The target is a DUF5655 domain-containing protein from Archaea.

Target sequence: MSIDEKSEKLSLSDHLARLSEPARNMLMDIRDYVLSLPSVIEEIRPHRIVYSKGFNMRIFMDIEPAMNMLAVNIKTESRAPPSRILLRSINQLQDLYGMIRKAYEHA

Starting minibinder sequence: SRRRLSAAEFAEVQRLVSAGLQRLIAERAGPLAASGRFTYAEHDAIDERIDREMDRLEEIRDEARELYEQ

The predicted pose of the binder on its target:
Amino acid sequence: MSIDEKSEKLSLSDHLARLSEPARNMLMDIRDYVLSLPSVIEEIRPHRIVYSKGFNMRIFMDIEPAMNMLAVNIKTESRAPPSRILLRSINQLQDLYGMIRKAYEHA
Amino acid sequence: SRRRLSAAEFAEVQRLVSAGLQRLIAERAGPLAASGRFTYAEHDAIDERIDREMDRLEEIRDEARELYEQ
């Protein structure tokens, strides 16, 4: 029997189970980076994972997992629409981390 | 030439903007942030509205800062 006392279906495991192995690895790498930033709050929703800066509750990015890729929306400027980036390869992550840091700092 | 703000005028703008941001922070952190109460579309719409209002308040502060520091 599971210890499913709070049967919330919106866990990280649910997102990971639906991803290919490469997309899963990218998601975990991105999460590790984002959660290393000070005071980040992660909110796991059925179709996306939202990241905000806990002090001011500003959302600066979110991730929409799809089976073989991740769509990342990053708010690099506070008064402009988010930039949308489609990730298909781990080689894209270094440029992504720079954008994430900028968005976090501007939040 | 552009109109300058006095230090007192700028301080009042900062106070009003800070109060508005604190209200929006509380709205996002309070009961509306509780998961499971809204559909995904409703939750996204609330987040977008809060973001727009925060952006507008920051624009007001930034414009006031420019007028004060010119």

All structures and binding effects described here were predicted by computation, not measured in experiments.

## Mutant 1: D47→E

D47, on the binder's second helix, formed a salt bridge with target R45 and rested against target I59. The D47→E mutant was predicted to bind worse, and it could not be placed reliably on the target. Since the charge was unchanged, the extra length was probably to blame.

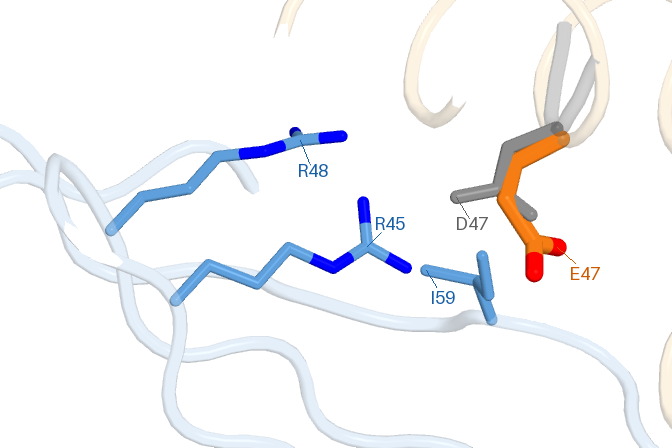
D47→E overlaid on the earlier pose, with the old side chain in gray, the new one in orange, and target R45, R48 and I59 in blue. The close-ups each come from a single predicted structure, whose polar contacts are dashed; the text counts only contacts that most of the models share.

## Mutant 2: H43→W and D62→P

Binder H43 leaned on target R45, while binder D62 paired with target R79. Checked in silico, H43→W with D62→P looked like a major downgrade. No dependable pose emerged. Tryptophan may have crowded the interface, or proline may have disrupted the second helix.

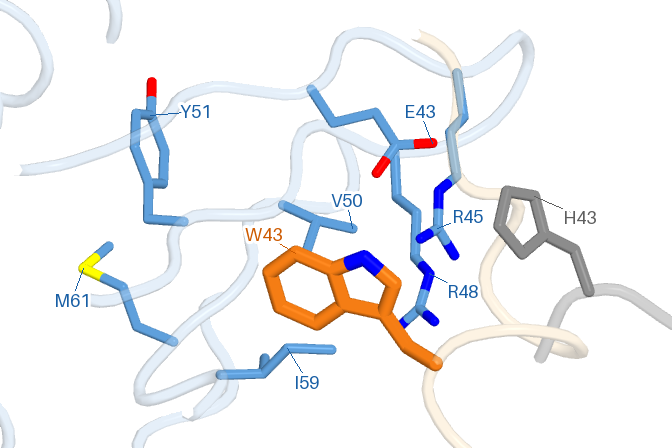
H43→W overlaid on the earlier pose, near target E43, R45, R48 and I59.

## Mutant 3: D47→F

D47→F put an aromatic ring in place of the binder acid that paired with target R45. For binding, the substitution was predicted to be detrimental. The mutant's position was uncertain, but giving up a salt bridge was a plausible cost.

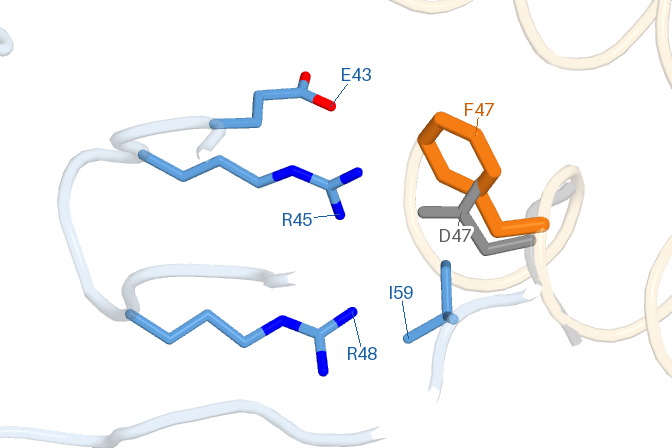
D47→F on the earlier pose, beside target E43, R45, R48 and I59.

## Mutant 4: H43→F

Binder H43 lay against target R45. Carrying H43→F, the binder was expected to attach less firmly. It found no clear placement. Phenylalanine keeps a flat ring, so histidine's polarity or smaller size may have mattered.

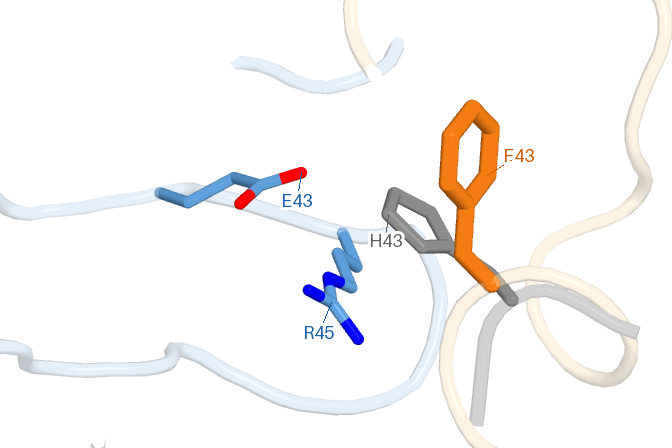
H43→F on the earlier pose, beside target E43 and R45.

## Mutant 5: Y40→D

Y40, early in the binder's second helix, rested on target loop residues P46 and H47. The calculations indicated that Y40→D strongly favored complex formation.

Aspartate kept those contacts and added a hydrogen bond to the backbone of target H47. The binder shifted, losing the salt bridge from its D55 to target K75 and the packing of its D62 against target R79. A short hydrogen bond acceptor probably suited this loop, and its negative charge may have complemented the flanking arginines. This mutant became the working design.

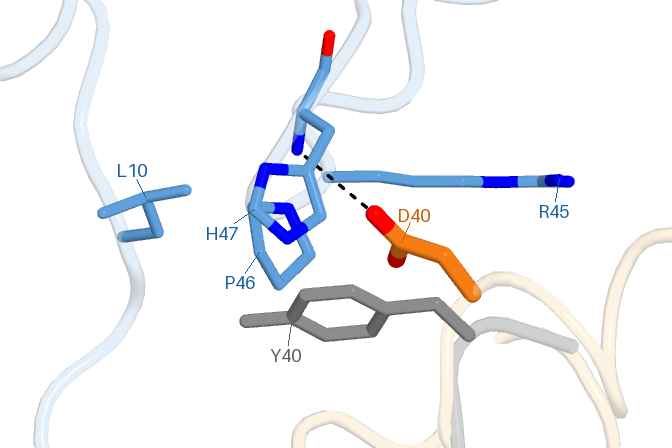
Y40→D with target L10, R45, P46 and H47.

## Mutant 6: R28→Q and D51→S

R28, on the binder's first helix, hydrogen bonded to the backbone of target M57 and lay against M57 and I59. Binder D51 only grazed target R58. After R28→Q and D51→S, the binder showed a large loss in predicted affinity relative to the working design.

No reliable pose was found. Glutamine may have lacked the reach to replace arginine, though the serine could also have contributed.

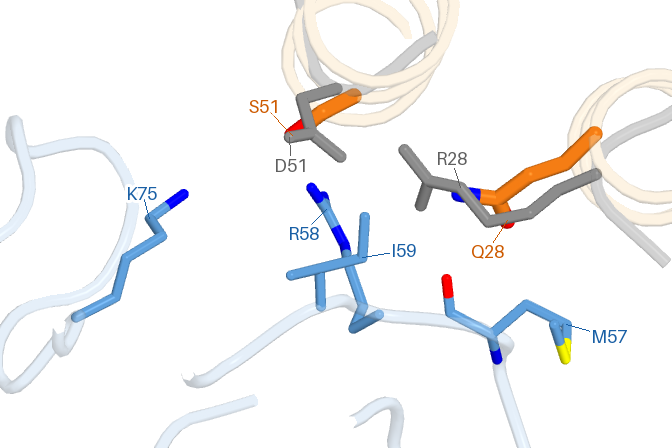
R28→Q and D51→S on the earlier pose, with target M57, R58, I59 and K75.

## Mutant 7: D40→Q

Binder D40 touched target P46 and H47 and hydrogen bonded to the latter's backbone. The D40→Q mutant was predicted to bind far worse. Glutamine merely brushed target R45, H47 and R48, and a new salt bridge between binder E59 and target R79 did not compensate. The longer, neutral side chain apparently fitted the loop poorly.

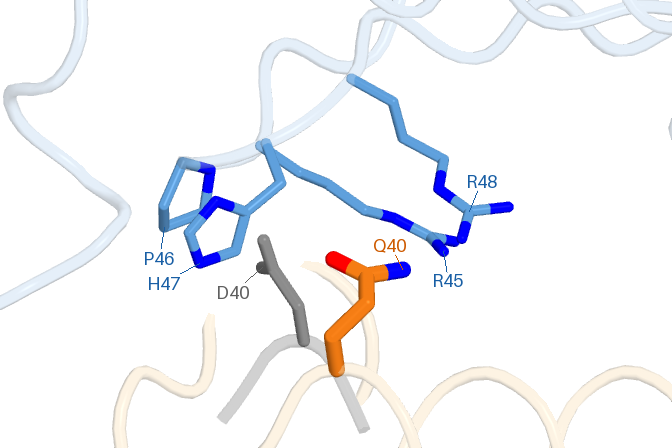
D40→Q with target R45, P46, H47 and R48.

## Mutant 8: D62→N

Binder D62 made a salt bridge with target R79. In silico, D62→N looked like a downgrade. Asparagine held no lasting contact, although binder D40 and E59 gained salt bridges to target R48 and R79, respectively. With size nearly unchanged, the missing charge was the likely cause.

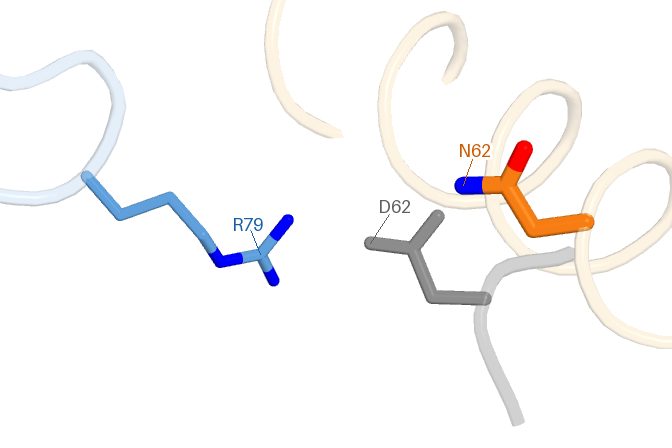
D62→N with target R79.

## Mutant 9: D55→F and E58→K

Binder D55 and E58 both formed salt bridges with target R58. The former also touched target R79, and the latter paired with its charge. Together, D55→F and E58→K were computed to be highly detrimental to binding. The complex had no convincing arrangement, plausibly because the pair removed acids and brought a positive charge up to the target's arginines.

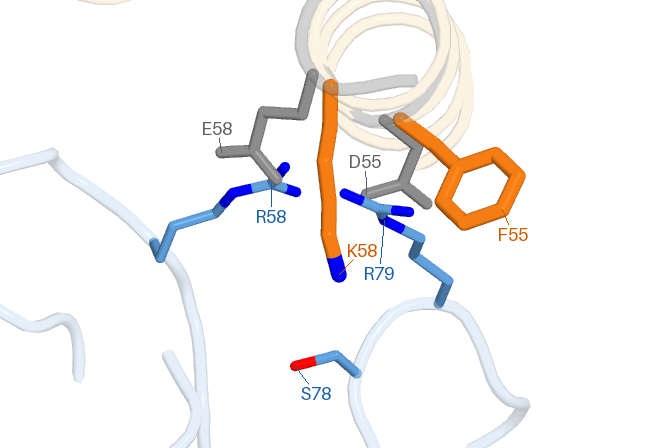
D55→F and E58→K on the earlier pose, with target R58, S78 and R79.

## Mutant 10: D47→W

Binder D47 still paired with target R45 and touched target I59. With D47→W, the binder was expected to attach much less firmly. Its placement was unresolved. Alongside the glutamate and phenylalanine results, this suggested that the position needed both a short side chain and a negative charge.

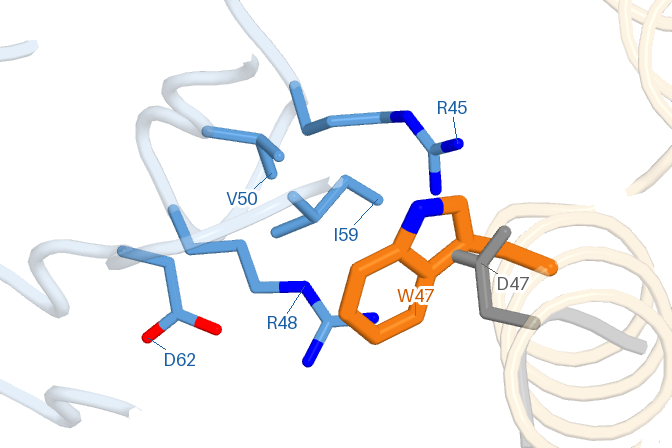
D47→W with target R45, R48, V50 and I59.

## Mutant 11: E58→H

Binder E58 bridged target R58 and R79. The calculations indicated that E58→H strongly disfavored complex formation. They gave no trustworthy pose, but a mostly neutral histidine presumably could not replace an acid between arginines.

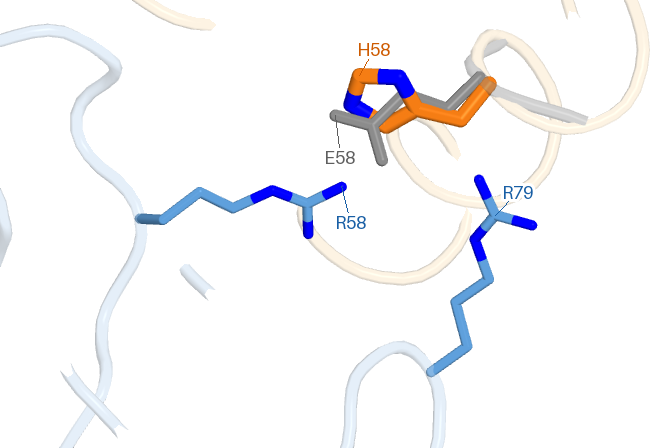
E58→H on the earlier pose, with target R58 and R79.

## Mutant 12: P31→A and D51→Q

P31, in the binder's first helix, had no persistent target contact, and binder D51 just skimmed target R58. After P31→A and D51→Q, the binder showed a large gain in predicted affinity over the working design.

Binder Q51 hydrogen bonded to target R58 and the backbone of target M57 and I59, while nestling against R58 and I59. Binder A31 made no regular contact. Nearby, binder R28 gained a salt bridge to target E43 and a hydrogen bond to target S52, though it also neared the like charge of target R45. Binder A29 lost touch with target M57.

Glutamine's amide can both donate and accept hydrogen bonds, which probably suited this strand, and removing proline may have steadied the helix. Neither substitution was tested alone, and both were carried into the working design.

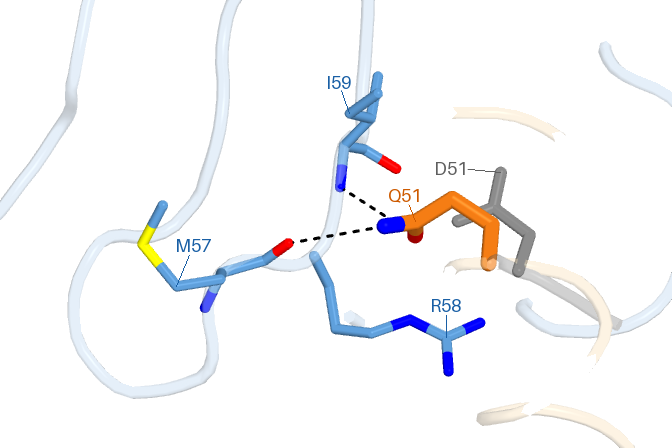
D51→Q with target M57, R58 and I59.

## Mutant 13: D40→Y and Q51→S

Binder D40 sat against target P46 and H47, while binder Q51 engaged the target strand from M57 to I59. The mutant combining D40→Y and Q51→S was predicted to bind far worse.

Tyrosine lay against target R45 and P46, serine scarcely reached target R58, and binder H43 lost its contact with target R45. Serine was probably too short for the strand's backbone, and tyrosine likely undid the earlier gain at the loop.

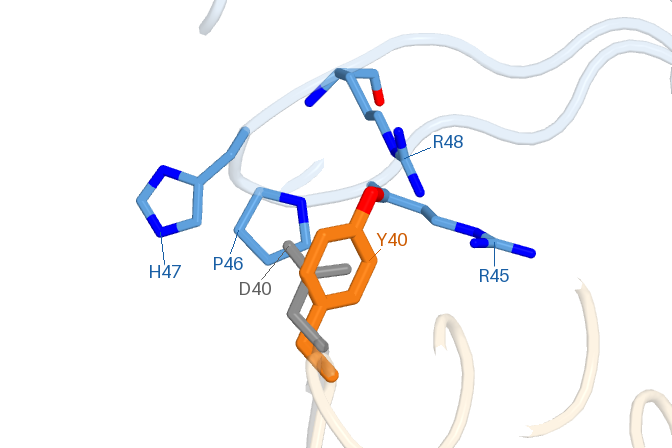
D40→Y with target R45, P46, H47 and R48.

## Mutant 14: D44→W

Binder D44 formed salt bridges with target R45 and R48. Checked computationally, D44→W looked like a severe downgrade. No binding mode stood out, probably because a bulky, uncharged ring could not satisfy those arginines.

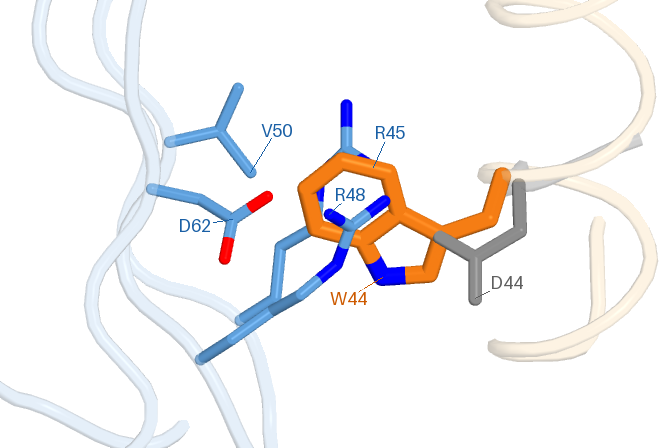
D44→W on the earlier pose, with target R45, R48, V50 and D62.

## Mutant 15: D40→H and M54→Y

Binder D40 contacted target P46 and H47, and binder M54 lay against target R58. For binding, D40→H with M54→Y was predicted to be very detrimental. The pose was too uncertain to show why. Losing the acid, crowding target R58, or both could have been responsible.

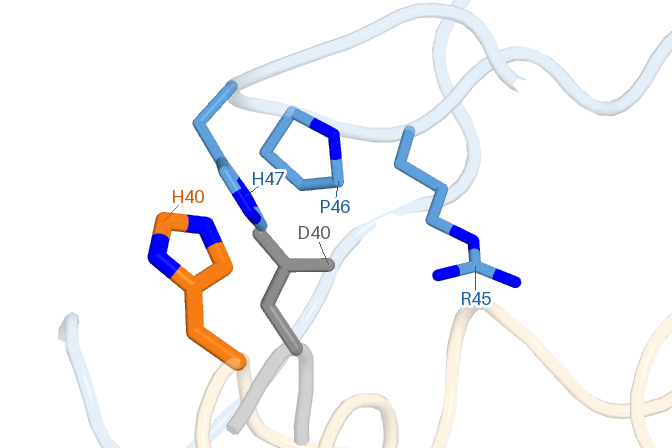
D40→H with target R45, P46 and H47.

## Mutant 16: S6→T and Q51→N

S6, in a binder loop, had no stable target contact, whereas binder Q51 reached target R58 and the backbone on either side. Carrying S6→T and Q51→N, the binder was expected to hold on less firmly.

Threonine also stayed off the target. Asparagine hydrogen bonded to target R58 and K75 but missed the backbone of M57 and I59, and binder R28 lost its own bond to target M57. The shorter amide seemed the likelier cause, although it was not tested separately.

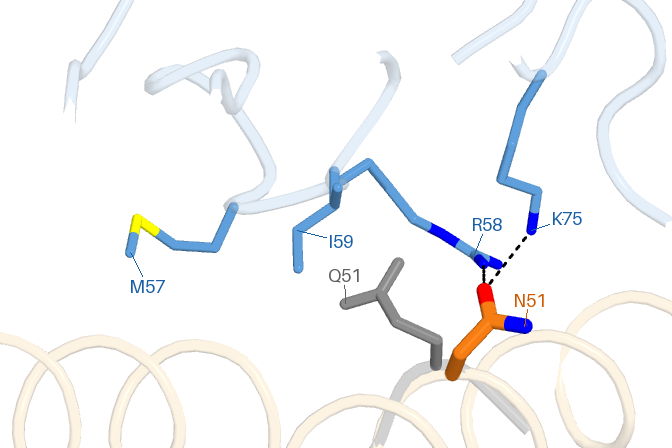
Q51→N with target M57, R58, I59 and K75.

## Mutant 17: E59→I

Binder E59 rested against target R79 without forming a salt bridge. The calculations indicated that E59→I was roughly neutral toward complex formation, and the working design stayed unchanged. Isoleucine kept the contact with target R79, though binder D55 lost its own. Charge apparently mattered little at binder position 59.

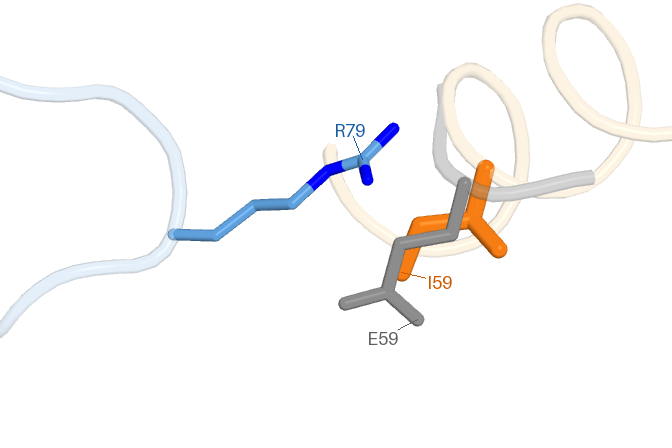
E59→I with target R79.

## Mutant 18: H43→Y and E59→L

Binder H43 and E59 touched target R45 and R79, respectively. After H43→Y and E59→L, the binder showed a loss in predicted affinity relative to the working design.

Tyrosine stayed against target R45, leucine hardly met target R79, and binder L32 picked up target M57. These contacts did not clearly explain the loss, though it echoed the result with phenylalanine at binder position 43.

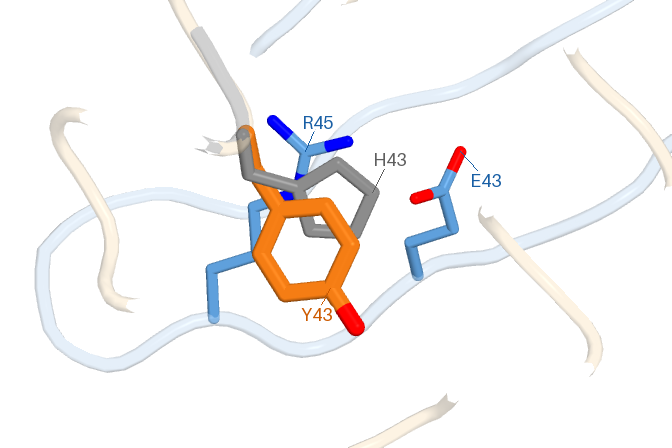
H43→Y with target E43 and R45.

## What this target wants

The best design was mutant 12, which carried P31→A, Y40→D and D51→Q. It was predicted to bind far better than the starting design, with a confidently modelled interface.

Final sequence: SRRRLSAAEFAEVQRLVSAGLQRLIAERAGALAASGRFTDAEHDAIDERIQREMDRLEEIRDEARELYEQ

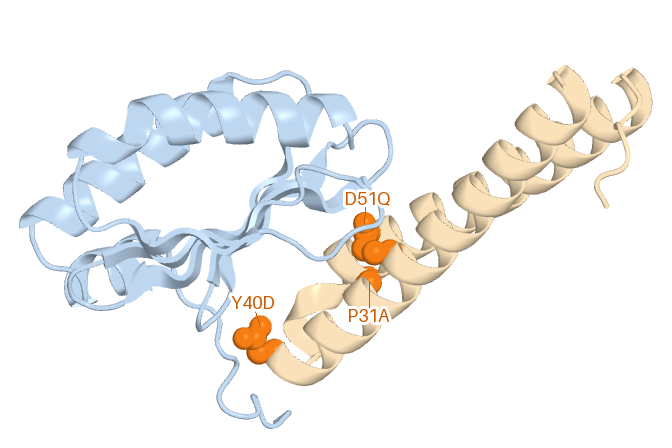
The final complex, with the target in pale blue, the binder in pale orange, and the side chains from P31→A, Y40→D and D51→Q as orange spheres.

The predictions favored an acidic second helix facing the target's arginines: binder D44 for target R45 and R48, binder D47 for R45, binder D55 and E58 for R58, and binder D62 for R79. Length counted too. Aspartate beat glutamate at binder position 47, and it beat tyrosine and glutamine at position 40, beside target P46 and H47.

Along the target strand from M57 to I59, the favored design used long polar side chains, binder R28 and Q51, to reach the backbone. Binder I25, L32 and M54 supplied nonpolar packing around them. Histidine remained the preferred ring at binder position 43, while position 59 tolerated isoleucine.

The predictions argued against putting aromatic rings in place of the salt-bridging acids, removing the charge at binder positions 58 or 62, and combinations that shortened binder R28 or Q51.